# A minibinder against a bacterial cold-shock domain

The target was a bacterial protein containing a cold-shock domain (CSD), a small β-barrel fold known for binding single-stranded nucleic acids.

Target sequence: MPTGRVKWFDPKKGYGFIIGEQGQDVFVHYSSIEGEGFRALKDGEVVSYDLVKGEKGDQARNVRRQPPGPQDSTAGSGDAGAGLSSPSS

The site was a sheet face with exposed aromatic rings, bordered by a hairpin rich in glycines and charged residues. An 88-residue minibinder covered it mainly with helices 3 and 4.

Starting binder: PKSAEEVAEEVIRMLIKAGRYEFVMGLKRVLRYLKKRRYRDALMVINSVPLFFAKALHAEGSDSPEDDRIMEAMVKLSDMVWELAENQ

Predicted complex (target, then binder):
């Protein structure tokens, strides 16, 4: 499963770019971000995604950001106590 | 619900109205492939377009609601074409 870092994401515009595994820009639109409510990414955030190739550029689908805090048991950022009661957001 | 061809035609009209002629030929290629039911070829073209449009808007510092609507329509089109290609 491809992973990358968010190069930048403009939450007002709802799109941005991921740095792909080969160093390429991969377009990401807010509608491709999985999860509820807050469909935005933060610069430098690590995400996983499906890569859909195009003839001159690529687009990300099913983008999964690292969930904030301990809400998600599989998220890698919850050093304060994974497994709190909130499963997302 | 609109077909992928109808959305492509709508994107072309929006691009012309916004004076963004450099993107029109690419969308016309997408439309031609869609009419021939060559969905994987259409996908290869459309999947690149939002990237280049976003880069153009960023370089200009553009903050236009019309450009935002064009971006949304391009993304919707790419999603529709992806589904068509996956089901072929």
């Amino acid at each position: 499963m491809p992973t990358g870092r968010v190069k930048w994401f403009d939450p007002k515009k709802g799109y941005g770019f991921i740095i792909g595994e080969q160093g390429q820009d991969v377009f990401v639109h807010y509608s491709s971000i999985e999860g509820e409510g807050f469909r935005a990414l933060k610069d430098g955030e690590v995400v996983s995604y499906d890569l859909v190739k195009g003839e001159k550029g690529d687009q990300a689908r099913n983008v999964r950001r690292q969930p904030p805090g301990p809400q998600d048991s599989t998220a890698g950022s919850g050093d304060a106590g994974a497994g709190l009661s909130s499963p997302s957001s | 619900p609109k077909s992928a061809e109808e959305v492509a035609e709508e994107v072309i009209r929006m691009l012309i109205k916004a004076g963004r002629y450099e993107f029109v030929m690419g969308l016309k290629r997408v439309l031609r492939y869609l009419k021939k039911r060559r969905y994987r070829d259409a996908l290869m073209v459309i999947n690149s377009v939002p990237l280049f449009f976003a880069k153009a808007l960023h370089a200009e510092g553009s903050d236009s609601p019309e450009d935002d609507r064009i971006m949304e329509a391009m993304v919707k089109l790419s999603d529709m074409v992806w589904e068509l290609a996956e089901n072929q």

Every structure here was computed, and every verdict on binding is a prediction from the modelled interface, not a measurement. Each variant was built on, and compared with, the best design so far, called the reference.

## 1. N47→Y

Take N47→Y, in helix 3: it was predicted to hurt binding badly. The asparagine had hydrogen-bonded to the backbone of target V52 and K53, and to Q59. Tyrosine reached target R61 but gave up those side-chain bonds, suggesting that a short amide suited the strand edge better.

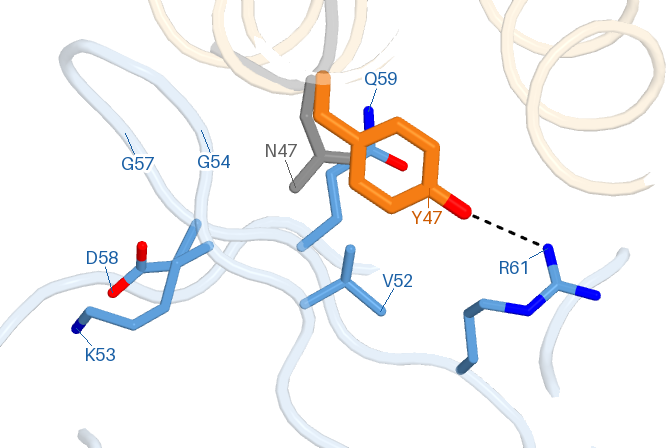
N47→Y near target V52, K53, Q59 and R61, with the old side chain gray, the new one orange and target residues blue. The close-ups each come from a single predicted structure, whose polar contacts are dashed; a bond that most other predictions lack is treated as absent in the text.

## 2. V75→S and D79→E

With V75→S and D79→E introduced in helix 4, predicted affinity fell sharply. Serine still touched target H29 but lost valine's packing against F27, and the longer glutamate lost the salt bridge to target R61. Either loss could have been responsible.

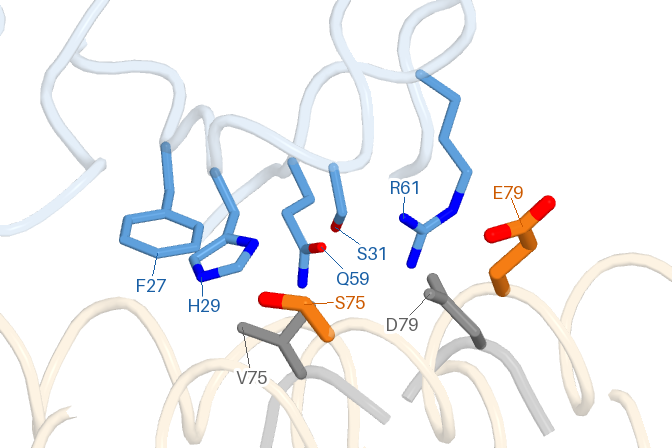
V75→S and D79→E with target F27, H29 and R61.

## 3. L51→I and A54→D

The modelled effect of L51→I and A54→D on binding was strongly negative. Isoleucine broadened the contacts of helix 3, but aspartate put a charge where alanine had nestled among target Y15, F17 and F27. Its hydrogen bond to Y15 probably did not repay the cost of shedding water. Binder K55 also lost its salt bridge to target D25.

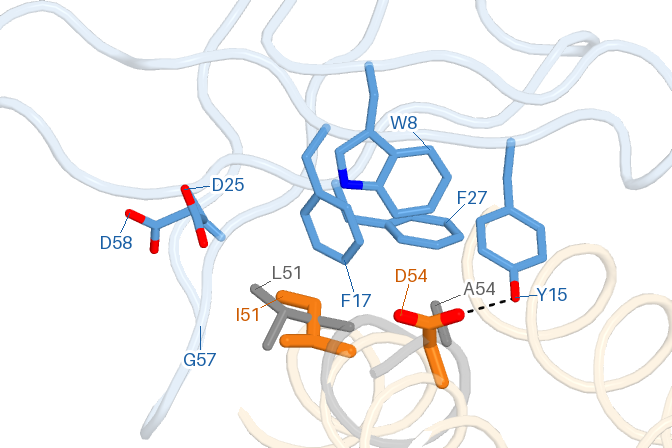
L51→I and A54→D with target Y15, F17, D25 and F27.

## 4. L51→I and L57→M

After L51→I and L57→M, computed affinity was much lower. Isoleucine again reached beyond target F17 to F27, G57 and D58, while binder position 57 only grazed target Y15 either way. Binder N47 and S48 lost hydrogen bonds to the backbone of target V52 and G57, which may have outweighed the added packing.

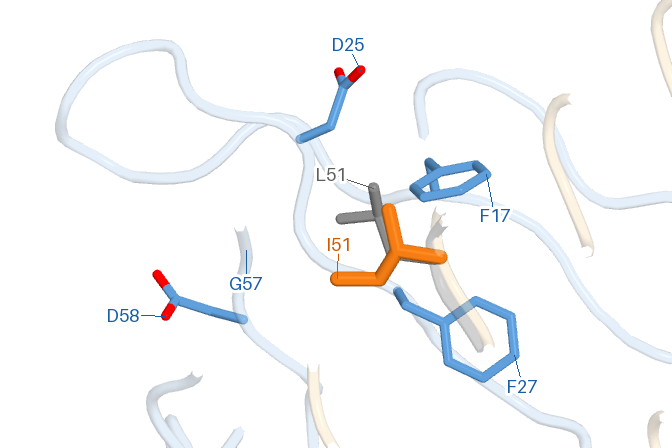
L51→I with target F17, F27, G57 and D58.

## 5. S48→L

For S48→L, the verdict was a severely impaired binder in the model. Serine had hydrogen-bonded to the backbone of target E55, K56 and G57 at the hairpin turn. The variant could not be placed reliably, so its contacts are unknown, but a leucine side chain cannot make those bonds.

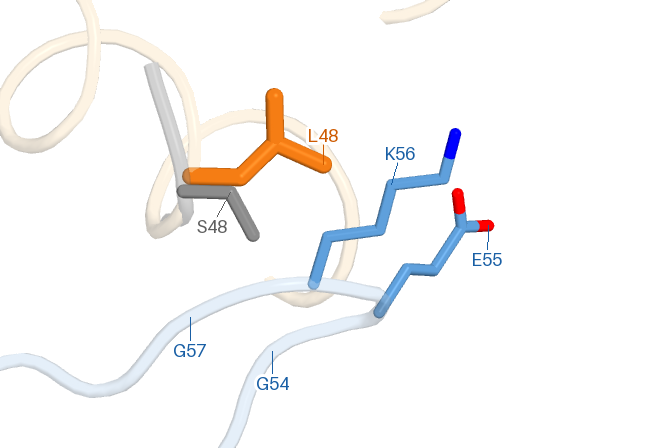
S48→L beside target G54, E55, K56 and G57.

## 6. P50→F and L51→Q

Consider P50→F with L51→Q: the pair was predicted to hurt binding. Phenylalanine kept proline's contact with target F27 and added Q59, and glutamine bonded to the backbone of target D58. As in variant 4, however, binder N47 and S48 lost bonds to the hairpin, perhaps because helix 3 sat differently.

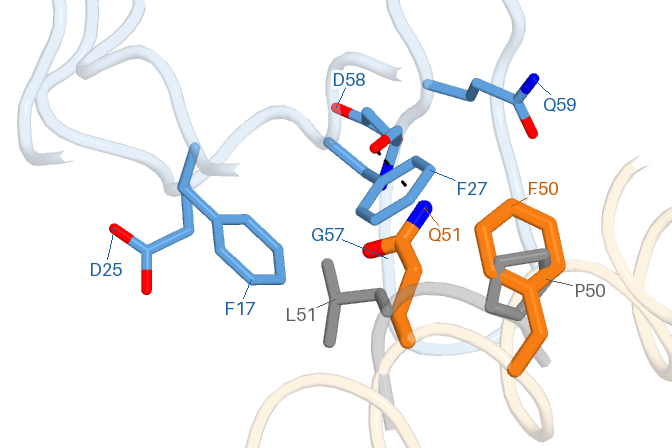
P50→F and L51→Q with target F17, F27, D58 and Q59.

## 7. S48→H

With S48→H introduced, expected affinity fell. Histidine lay against the target's turn but kept only the bond to K56 from serine's network. Retaining some hydrogen bonding may explain why it cost less than leucine.

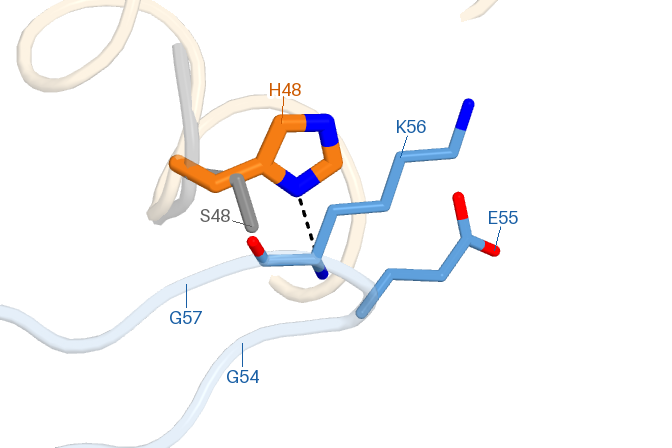
S48→H beside target E55, K56 and G57.

## 8. S48→V and D63→E

The predicted effect of S48→V and D63→E on binding was heavily negative. Valine touched target G54 and K56 but had no hydroxyl to offer the turn. In the binder's loop, glutamate lost aspartate's salt bridge to target K13, so both substitutions removed polar contacts.

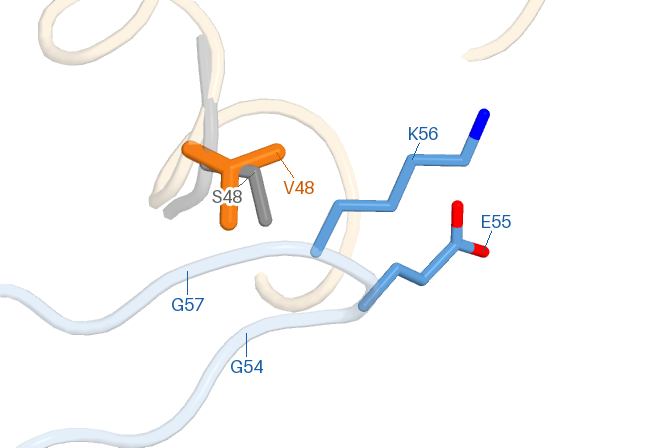
S48→V beside target G54, E55, K56 and G57.

## 9. V75→H

After V75→H, modelled affinity was lower. Histidine hydrogen-bonded to target H29 and S31 but, like serine earlier, lost contact with F27. Nonpolar packing on that ring seemed worth more than the new bonds.

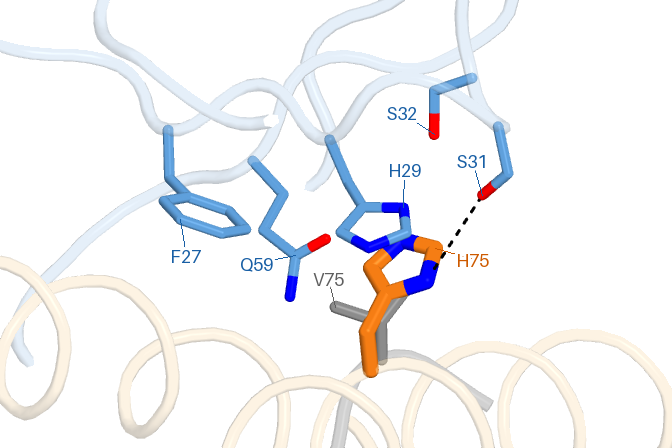
V75→H with target F27, H29 and S31.

## 10. L51→Y and W82→L

For L51→Y with W82→L, the prediction was an improved binder, which became the reference. Tyrosine kept target F17 and added D25, F27 and G57, plausibly a good match for an aromatic patch with a polar rim. In helix 4, leucine preserved tryptophan's contacts with target V52 and R61. Binder L43 also gained packing on V52, while binder E72 lost its bond to target H29. Neither substitution was tested alone.

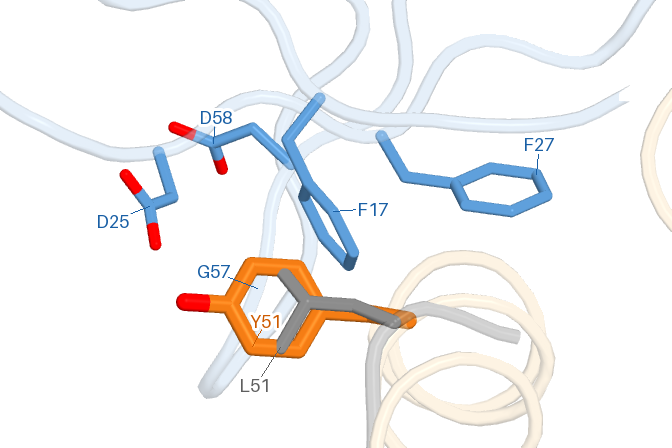
L51→Y with target F17, D25, F27 and G57.

## 11. A54→S

Now take A54→S, which was predicted to hurt binding. Serine stayed against target Y15 and F27 but lost F17. Together with the aspartate variant, this suggested that the aromatic cluster preferred a plain methyl group to a polar one.

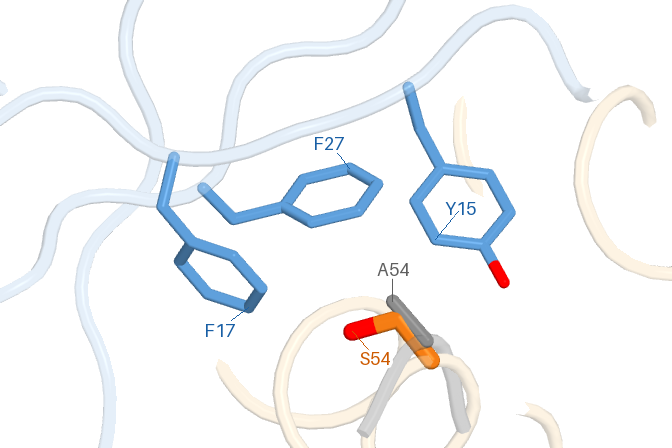
A54→S with target Y15, F17 and F27.

## 12. F52→N

With F52→N introduced in helix 3, computed affinity rose, and the substitution was carried forward. Phenylalanine had simply leaned on target K56, whereas asparagine hydrogen-bonded to its backbone. The exposed turn again appeared to reward a compact polar partner.

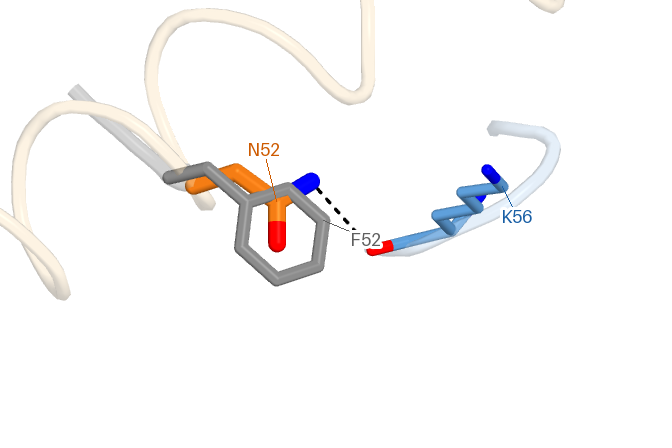
F52→N beside target K56.

## 13. P50→K

The effect of P50→K on predicted binding was strongly negative. Lysine kept contact with target F27 and bonded to Q59, but binder N47 lost its hold on target V52, and binder Y51 came off F27. As with phenylalanine, a larger residue here seemed to unsettle its neighbours.

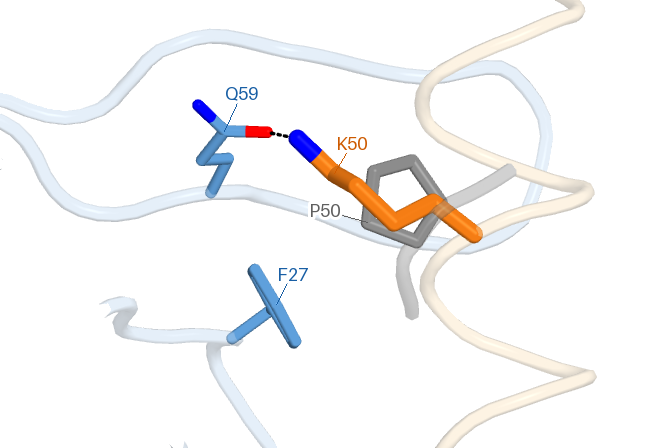
P50→K with target F27 and Q59.

## 14. G26→D and D68→M

After G26→D and D68→M, predicted affinity was higher, and both entered the reference. In helix 4, methionine traded a salt bridge with target K13 for packing on K13 and Y15, possibly covering the aromatic face better. The new aspartate in helix 2 sat near the like charge of target E55, which offers no obvious benefit, though the two effects were not separated.

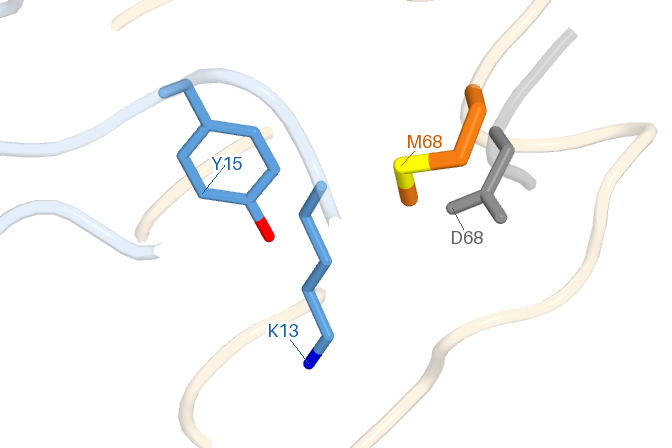
D68→M with target K13 and Y15.

## 15. K2→P and E72→D

For K2→P with E72→D, the computed verdict was a roughly equivalent binder, and the reference stood. Binder position 2 made no lasting target contact either way. E72 had packed against target H29 and bonded to Y30, while aspartate bonded to H29, apparently an even exchange.

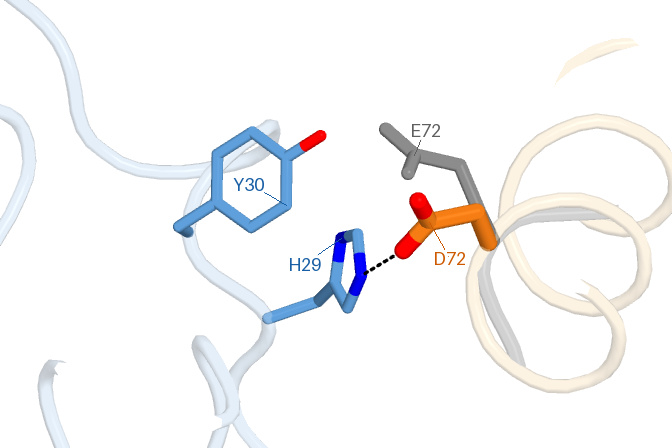
E72→D with target H29 and Y30.

## 16. L43→Y and S62→D

Consider L43→Y with S62→D: together they were predicted to hurt binding greatly. Tyrosine still packed on target V52, but binder N47 lost its bond to that residue's backbone, perhaps through crowding. In the binder's loop, position 62 lost its backbone hydrogen bond to target K13. Salt bridges gained from binder D26 to target K56 and binder D63 to target K13 did not compensate.

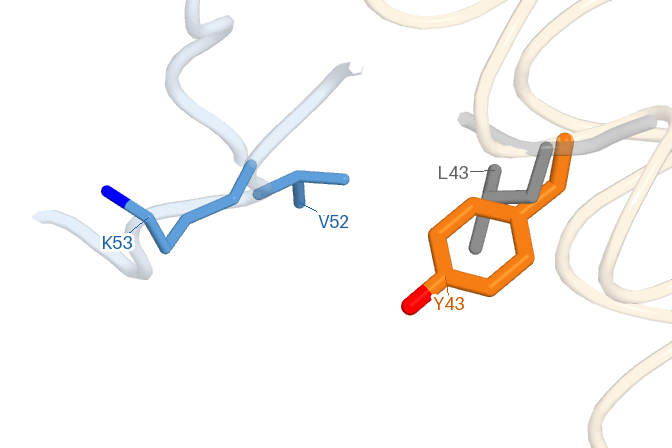
L43→Y with target V52 and K53.

## The final design and what the target wants

The best design was variant 14, carrying G26→D, L51→Y, F52→N, D68→M and W82→L. It was predicted to bind far better than the start, with a confidently modelled interface.

Final binder: PKSAEEVAEEVIRMLIKAGRYEFVMDLKRVLRYLKKRRYRDALMVINSVPYNFAKALHAEGSDSPEDMRIMEAMVKLSDMVLELAENQ

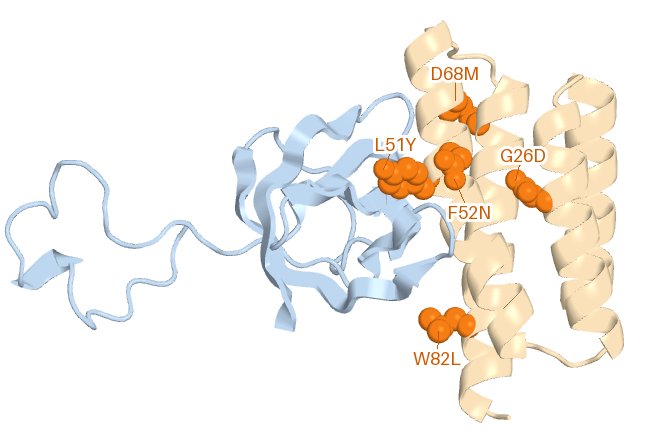
The final complex, with the target pale blue, the binder pale orange and side chains that differ from the start as orange spheres.

Over target Y15, F17 and F27, the predictions favored compact nonpolar residues at binder P50, A54 and V75, flanked by an aromatic Y51 and a flexible, hydrophobic M68, although those last two each arrived with a second substitution. Along the target hairpin from V52 to Q59, they favored small polar side chains: asparagines at binder 47 and 52 to bond with the backbone, and serine at 48, which in the final model packed against the turn. Binder L43, M44 and L82 added hydrophobic packing, and binder R29, K55 and D79 kept salt bridges to target E55, D25 and R61, respectively.

The predictions disfavored larger residues at binder 47, 48 and 50, and polar ones at 54 and 75. Every variant that lost the bond from binder N47 to the backbone of target V52 was predicted to bind worse, whatever contacts it gained.